# Editing a minibinder against Clostridial HypA

The target is the hydrogenase maturation factor HypA from Clostridia.

Target sequence: MHETALMYDILRTLEASAEENNIEEITELKLVIGSLSSILPDALRFAFDSFKGSPPLAKDAVLEIEERKPEALCKSCGCSFTIEDPWKFFCPQCGGADIKIDGGEELYIEYYKGRERTVDSKEN

Starting minibinder: GIKEIRMLLPGPGANRARVLKELAILMLKVVSRPDFKAIVRAFIDRQPPEDRPLFYEIFRKFVAQWREVEAARTGRPPPQ

The predicted pose of the binder on its target:
């Protein structure tokens, strides 16, 4: 449910940018999503599909998602591991809590692609 | 033609993702303290009201994970 609201907000941001850059419709969107964001990529794809063909998205628009997971290091036993869920942080080897966490909080629009508006595009 | 616009701009919810990471780091740092839950609640309650339900859900799941880890470390069954 909140992934739909997130996608709507992303598309509002893109609409403003597309207007500034003389883009008639968006054909590709690239997002980078860290696993600590608690955003479910599949739910976000579903939301995107529901908006395709409505401004600013072209009917054939595609969504690219790059998922990034945090890397963790247990300072007690030296175990390196990836954090898969935003609440599972304890060392899987020793159960320790002395964990260094790198990355995983990414949530940004990398780029979009769109069709440039022609001089003779219909205007009202 | 097709034009690419590079934004490299934090999307909606980027601040929430950063705060979630801060929450995780805080919980790990204080989990062994007797006042750990009060410290974490104070942190969550300073956040925007719309984000608190998510942070409390993660906090509850973290506590459950900690109980399982402690049970495994001590050889006792998980609490409850």
């Amino acid at each position: 449910m909140h992934e739909t609201a997130l996608m709507y907000d992303i598309l509002r941001t893109l609409e403003a940018s597309a207007e500034e850059n003389n883009i008639e419709e968006i054909t590709e969107l690239k997002l980078v999503i860290g696993s600590l964001s608690s955003i479910l990529p599949d739910a976000l794809r579903f939301a995107f599909d529901s908006f395709k063909g409505s401004p600013p998205l072209a009917k054939d628009a595609v969504l690219e998602i790059e998922e990034r997971k945090p890397e963790a290091l247990c300072k007690s036993c030296g175990c390196s591991f990836t954090i898969e869920d935003p609440w599972k942080f304890f060392c899987p080897q020793c159960g320790g809590a002395d964990i260094k966490i790198d990355g995983g909080e990414e949530l940004y629009i990398e780029y979009y692609k769109g069709r440039e508006r022609t001089v003779d595009s219909k205007e009202n | 033609g097709i034009k690419e616009i590079r934004m490299l701009l934090p999307g909606p919810g980027a601040n929430r993702a950063r705060v979630l990471k801060e929450l995780a780091i805080l919980m790990l740092k204080v989990v062994s303290r007797p006042d750990f839950k009060a410290i974490v609640r104070a942190f969550i309650d300073r956040q925007p009201p719309e984000d608190r339900p998510l942070f409390y859900e993660i906090f509850r799941k973290f506590v459950a994970q900690w109980r399982e880890v402690e049970a495994a470390r001590t050889g006792r069954p998980p609490p409850q």

Every structure here, and every gain, loss or tie, is a computational estimate rather than a measurement.

## Candidate 1: L9R and I58M

The variant carrying L9R and I58M is predicted to enhance affinity over the starting design. Binder position 9, in the second strand, keeps its backbone hydrogen bond to target Ile109 as leucine becomes arginine. In the third helix, Ile58 lay against target Pro86, whereas Met58 reaches target Phe89. Binder Leu20, meanwhile, loses touch with target Leu36.

Flexible methionine often fits well against an aromatic ring, which may help, but the edits arrive together and neither can take the credit alone. Both carry forward in the new incumbent, the best design so far.

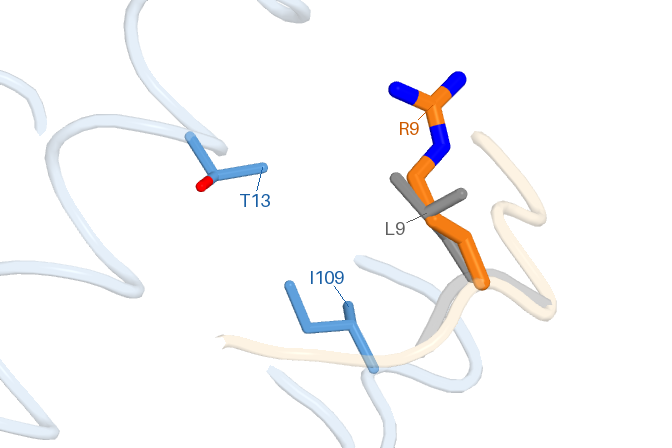
L9R near target Thr13 and Ile109, with the old side chain in gray, the new one in orange and the target's residues in blue. Dashes in these pictures mark polar contacts in a single prediction; the discussion ignores those that don't recur across predictions.

## Candidate 2: R6I

According to the prediction, R6I makes the binder no better or worse at holding the target. Arg6, in the binder's first strand, forms a salt bridge with target Glu110. Isoleucine gives that up and only grazes target Glu110 and Tyr111, while binder Met7 picks up target Leu14.

The salt bridge looks dispensable, perhaps because water competes for both charges, or because the new packing compensates. The incumbent keeps Arg6.

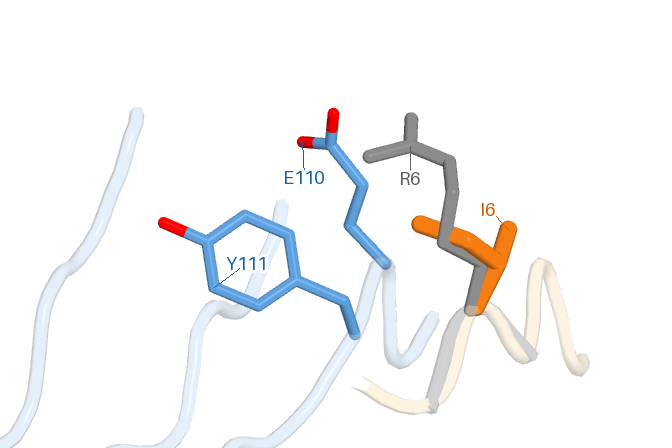
R6I beside target Glu110 and Tyr111.

## Candidate 3: G11L

G11L yields a binder that is expected to grip the target more firmly than the incumbent does. Gly11, in the loop after the binder's second strand, offers only a backbone hydrogen bond to target Leu107. Leucine preserves that bond and adds a side chain that nestles among target Ile10, Leu107, Tyr108 and Ile109. Nearby, binder Arg9 now leans on target Ile109, and binder Pro12 leaves target Asp9.

The likely explanation is that glycine left a hydrophobic patch uncovered, and leucine buries it without disturbing the backbone pairing. G11L joins the incumbent.

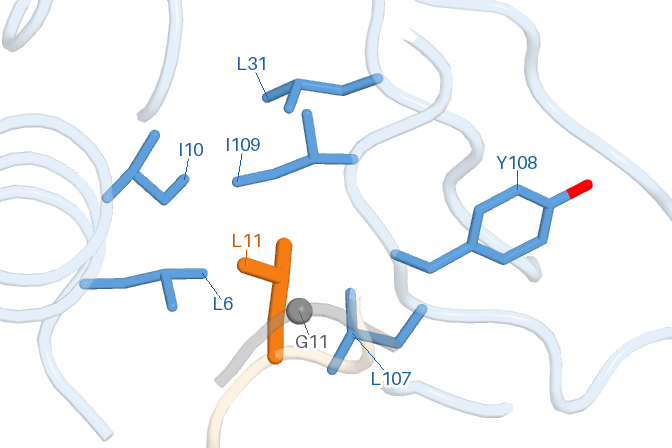
G11L among target Leu6, Ile10, Leu31, Leu107, Tyr108 and Ile109.

## Candidate 4: R9M

The model classes R9M as affinity-neutral. In the incumbent, binder Arg9 rests against target Thr13 and Ile109 and hydrogen-bonds to the Ile109 backbone. Methionine keeps the bond and the Thr13 contact but no longer packs against Ile109.

Since an uncharged side chain does about as well, arginine's charge is probably not essential here. The constant across leucine, arginine and methionine is the backbone bond. Arg9 stays.

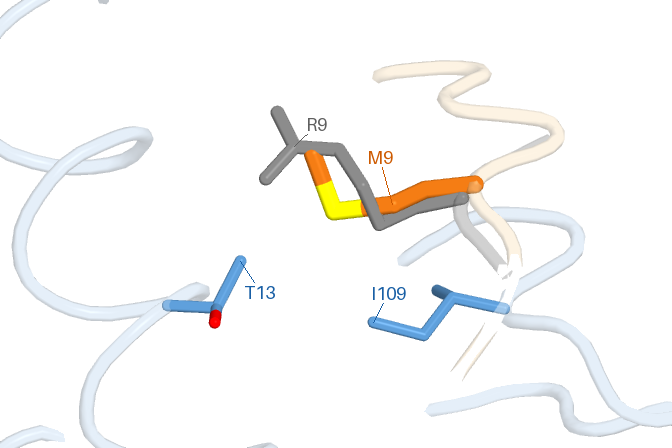
R9M next to target Thr13 and Ile109.

## Candidate 5: L11M

Relative to the incumbent, L11M gives an equivalent binder in the prediction. Like leucine, binder Met11 touches target Ile10, Leu107 and Tyr108 and bonds to the Leu107 backbone. It trades target Ile109 for Leu6 and Leu31, and binder Met7 gains target Leu14.

The patch seems to accept either shape, provided a hydrophobic side chain of about this size covers it. The incumbent retains Leu11.

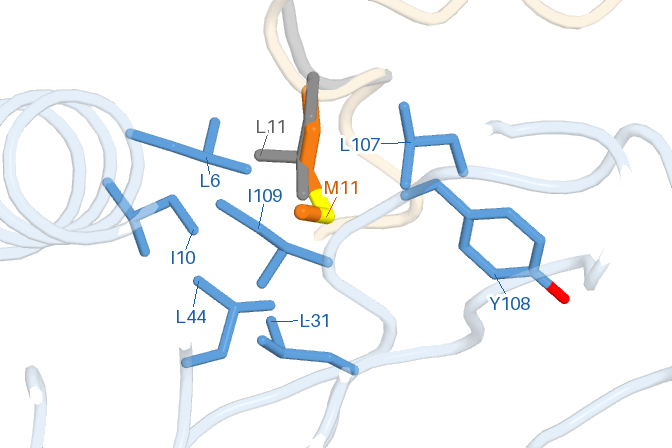
L11M surrounded by target Leu6, Ile10, Leu31, Leu44, Leu107, Tyr108 and Ile109.

## Candidate 6: L28K

When L28K is modeled, the complex is strongly destabilized. Leu28 projects from the binder's first helix into a nonpolar cluster of target Phe89, Phe90, Ala97 and Ile99. Lysine loses Phe90 and merely brushes target Phe89, Ala97, Ile99 and Ile101.

The surroundings adjust: binder Lys21 bonds to the backbone of target Ile101, binder Met27 and Met58 meet target Phe89 and Trp87 respectively, and binder Gln65 leaves target Lys88. None of this makes up the loss, presumably because a charge is costly to bury and leucine's close fit is gone. The edit is dropped.

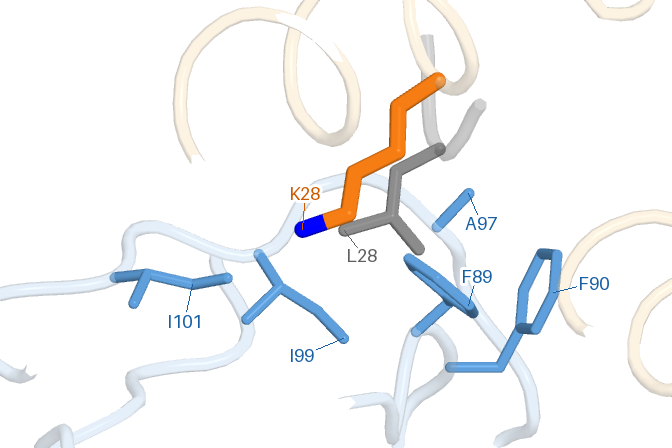
L28K facing target Phe89, Phe90, Ala97, Ile99 and Ile101.

## Candidate 7: L8M and G13K

The variant with L8M and G13K is predicted to lower affinity. In the binder's second strand, Met8 reproduces leucine's packing on target Tyr108 and Glu110 and its backbone bonds to Ile109 and Glu110. In the following loop, Gly13 hardly reaches target Met1 and Leu107, while Lys13 lies against Leu107 and bonds to the backbone of target Glu105.

Binder Arg16 and Leu20 also gain target Ser38. However, binder Pro12 loses target Leu6, binder Ala17 loses target Glu105, and binder Lys21 loses its bond to the target's Gly103 backbone. Replacing a flexible glycine may shift the loop and the helix after it, though the edits are not tested separately. Neither is kept.

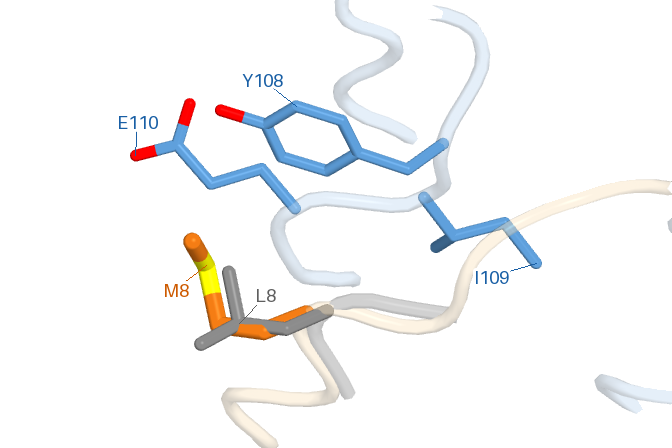
L8M alongside target Tyr108, Ile109 and Glu110.

## Candidate 8: K3R

By the prediction, K3R leaves the binder's hold on the target about where it was. Lys3, in the binder's first strand, contacts target Ile23 and Glu116 and pairs with the backbone of target Gly114. Arginine does all that and adds a salt bridge to Glu116 and a hydrogen bond to the backbone of target Asn21.

New polar contacts need not pay, since each replaces an interaction with water, and that may be what happens here. Lys3 remains.

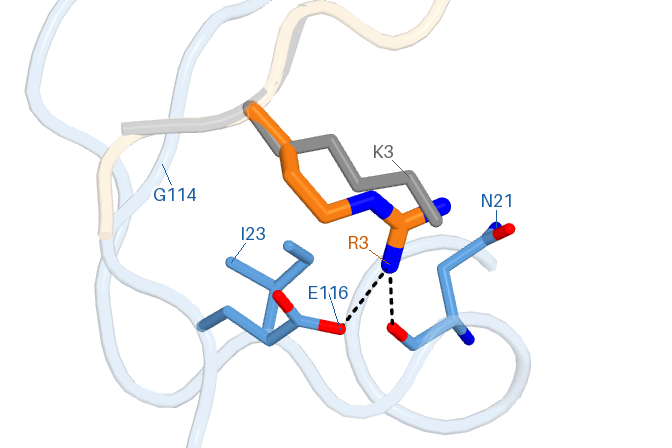
K3R with target Asn21, Ile23, Gly114 and Glu116.

## Candidate 9: Q65N

Q65N produces a binder with a firmer predicted grip than the incumbent's. Gln65, in the binder's third helix, touches target Trp87, Lys88 and Phe90 and hydrogen-bonds to the backbone of target Phe89. Asparagine, one carbon shorter, keeps only the Lys88 contact.

The contacts do not explain this gain. A shorter side chain might ease crowding against the target's aromatic loop, but that is a guess. Q65N is carried forward.

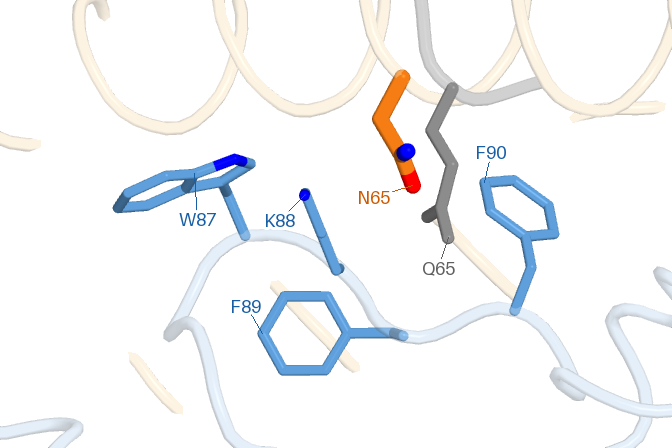
Q65N by target Trp87, Lys88, Phe89 and Phe90.

## Candidate 10: A17K and V69A

The model puts the combination of A17K and V69A in the affinity-reducing class, by a wide margin. Ala17, in the binder's first helix, sits against target Ser37 and Glu105. Lysine keeps Ser37 but exchanges Glu105 for target Ile39 and Leu107. In the third helix, Val69 covers target Phe90 and Gly95, whereas alanine scarcely reaches Phe90.

Binder Met58 gains target Trp87, but binder Arg9, Pro12 and Val31 lose their packing on target Ile109, Leu6 and Phe90, respectively. Crowding at position 17, thinner cover over Phe90, or both could be responsible. The incumbent stands.

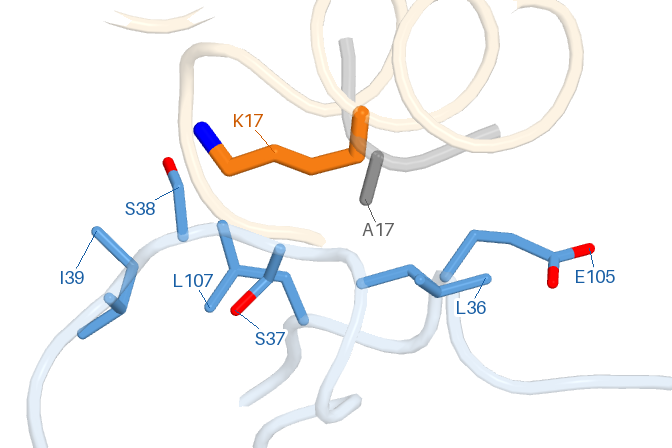
A17K near target Leu36, Ser37, Ser38, Ile39, Glu105 and Leu107.

## Candidate 11: E4H

Set against the incumbent, E4H is computed to bind equally well. Glu4, in the binder's first strand, lies against target Tyr111 and Lys113, and histidine does the same. Binder Lys3 adds a hydrogen bond to the backbone of target Asn21.

Glutamate forms no salt bridge with the neighboring lysine in the model, which may be why its charge is not missed. The edit is not adopted.

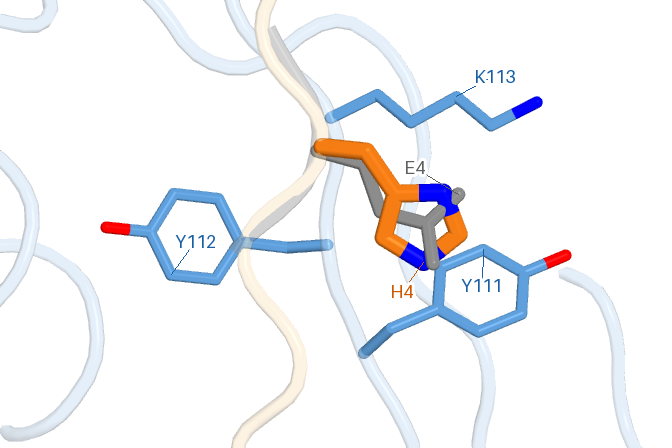
E4H beside target Tyr111, Tyr112 and Lys113.

## Candidate 12: I2S and A17W

When I2S and A17W are modeled together, the complex is greatly destabilized. In the incumbent, binder Ile2 rests on target Lys113 and Arg115, and binder Ala17 on target Ser37 and Glu105. The variant cannot be placed reliably on the target, so its new contacts are unknown.

Serine removes some packing at the start of the first strand, while tryptophan puts the largest side chain where a methyl group already meets the target. A clash at position 17 is plausible but unproven. Both edits are discarded.

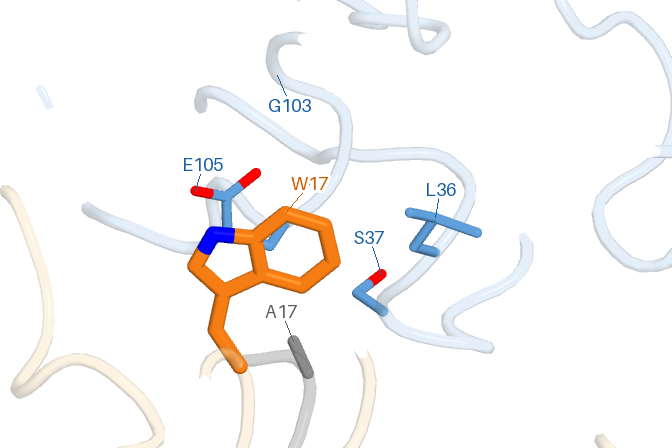
A17W, with the variant laid onto the incumbent's pose, near target Leu36, Ser37, Gly103 and Glu105.

## Candidate 13: V69Y

Variant V69Y comes out of the prediction as affinity-lowering. Binder Val69 touches both Phe90 and Gly95 of the target, but tyrosine keeps only Gly95.

A larger side chain does not guarantee more packing. Alanine also lost close contact with Phe90 in candidate 10, so this spot appears to suit a compact hydrophobic group, big enough to reach the ring and small enough to fit beside it. Val69 stays.

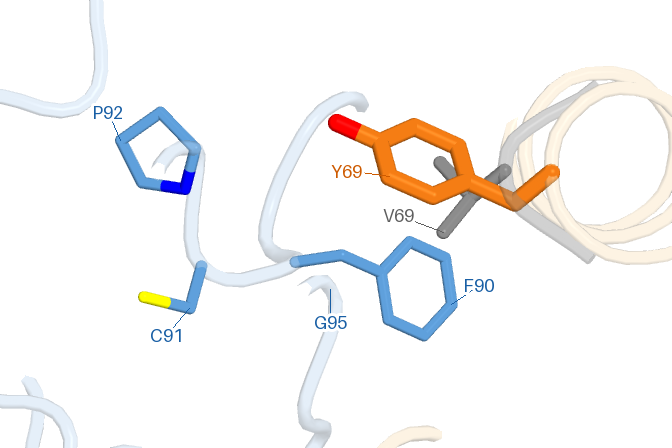
V69Y near target Phe90, Cys91, Pro92 and Gly95.

## Candidate 14: R16E

According to the prediction, R16E makes the binder much worse at holding the target. Arg16, in the binder's first helix, only skims target Ser37, Ser38 and Ile39. Glutamate makes no lasting contact, and binder Leu54 loses target Ser38.

Such small contact changes hardly account for so large a drop. The target sequence is acidic overall, so reversing a positive charge may cause repulsion at a distance, or it may unsettle the binder's own helices. The incumbent keeps Arg16.

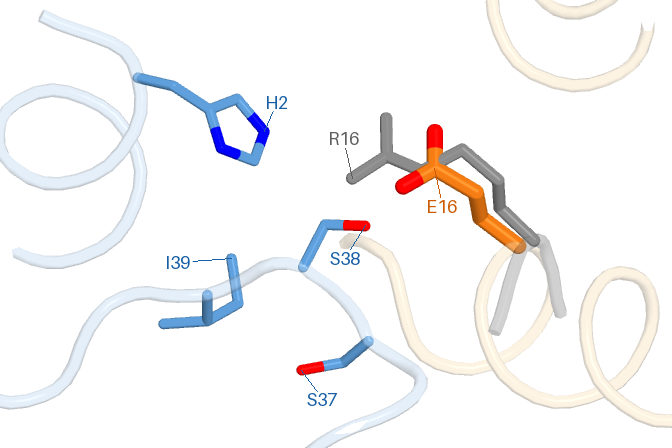
R16E near target His2, Ser37, Ser38 and Ile39.

## Candidate 15: I25L

I25L yields a binder expected to grip just as firmly as the incumbent. Ile25, in the binder's first helix, is almost out of reach of target Ile101, and leucine settles against it.

The two side chains have the same size and similar chemistry, and this peripheral contact probably buries too little extra surface to matter. Ile25 is retained.

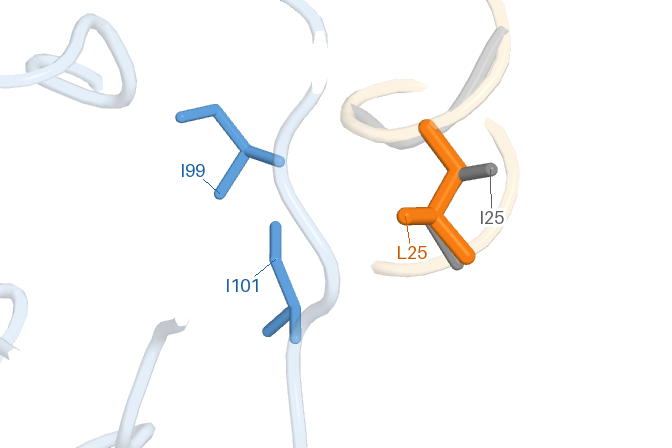
I25L next to target Ile99 and Ile101.

## Candidate 16: I2G

The predicted classification for I2G is affinity-neutral. Binder Ile2 packs against target Lys113 and Arg115, while glycine just grazes target Gly114. Binder Lys3 gains a salt bridge to target Glu116.

Losing the whole side chain has little net cost, so this end of the strand seems tolerant. That points suspicion toward A17W in candidate 12, although serine itself is never tried alone. The incumbent is unchanged.

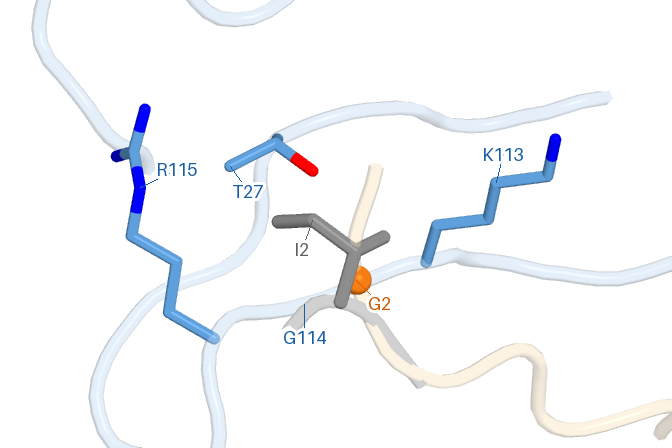
I2G near target Thr27, Lys113, Gly114 and Arg115.

## Candidate 17: E4K

Relative to the incumbent, E4K is predicted to be an equivalent binder. Binder Lys4 lies against target Tyr111 and Lys113, just as glutamate does.

Glutamate, histidine and lysine all perform alike here, which suggests that the position needs no particular charge. Compare position 16, where a charge reversal is costly in the model. Glu4 stays.

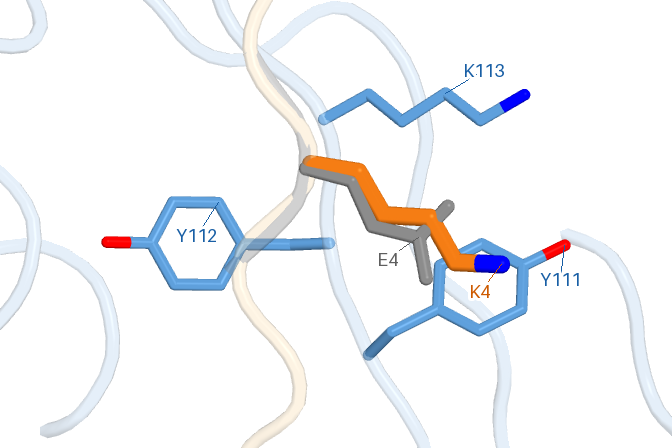
E4K beside target Tyr111, Tyr112 and Lys113.

## Candidate 18: L11P and R16K

Modeling L11P with R16K gives a less stable complex. Binder Pro11 keeps target Ile10 and Leu107 and gains Leu6, but loses Tyr108, Ile109 and the backbone bond to Leu107. Binder Lys16 has no persistent contact where arginine skimmed target Ser37, Ser38 and Ile39.

Binder Lys3 gains a bond to the target's Asn21 backbone. Against that, binder Leu8 loses its backbone bond to target Glu110, and binder Arg9 and Pro12 lose packing on target Ile109 and Leu6. Proline has no backbone NH to donate and restricts the chain's shape, so it could well disrupt the pairing, though R16K may contribute too. Neither edit is kept.

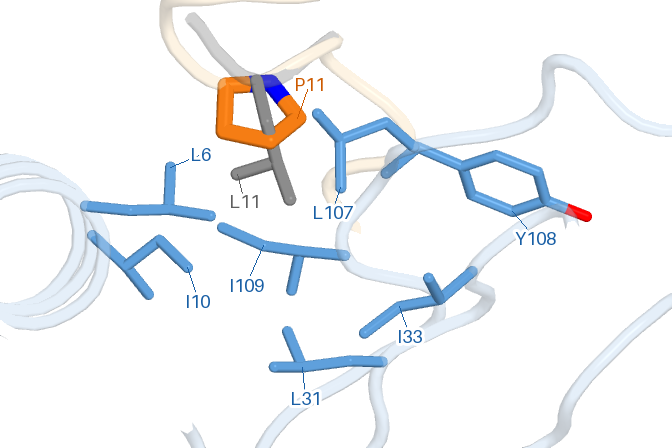
L11P among target Leu6, Ile10, Leu31, Ile33, Leu107, Tyr108 and Ile109.

## The final design

The best design is candidate 9, carrying L9R, G11L, I58M and Q65N. It is predicted to bind far better than the starting design, and its interface is modeled with confidence.

Final sequence: GIKEIRMLRPLPGANRARVLKELAILMLKVVSRPDFKAIVRAFIDRQPPEDRPLFYEMFRKFVANWREVEAARTGRPPPQ

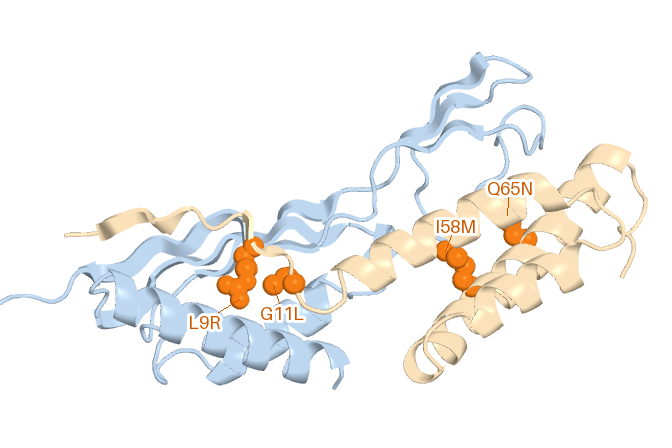
The whole final complex, with the target in pale blue, the binder in pale orange and the side chains that differ from the start as orange spheres.

## What HypA wants from a binder

The predictions favor a binder that pairs its backbone with the target strand running from Leu107 to Glu116. Side chains at binder positions 2, 3, 4, 6 and 9 tolerate the substitutions tried singly, and adding or removing a salt bridge there changes little. Binder position 11 is where a side chain pays: leucine or methionine covers the hydrophobic patch around target Ile10, Leu107 and Tyr108 while keeping the backbone bond.

They also favor close nonpolar packing around target Phe89 and Phe90. Leucine at binder position 28 and valine at 69 both outperform the replacements tried, with binder Ala24, Val31, Met58, Phe62 and Trp66 completing the cover. Asparagine is preferred to glutamine at position 65, for reasons the contacts do not reveal. Near target Ser37 and Glu105, the models support keeping binder Arg16 and the small Ala17, alongside the salt bridge from binder Lys21 to Glu105.

The clearest things to avoid are lysine at binder position 28, glutamate at 16 and tyrosine at 69. Proline at 11, lysine at 13, bulky residues at 17 and alanine at 69 also look unfavorable in the predictions, though each appears only together with another edit.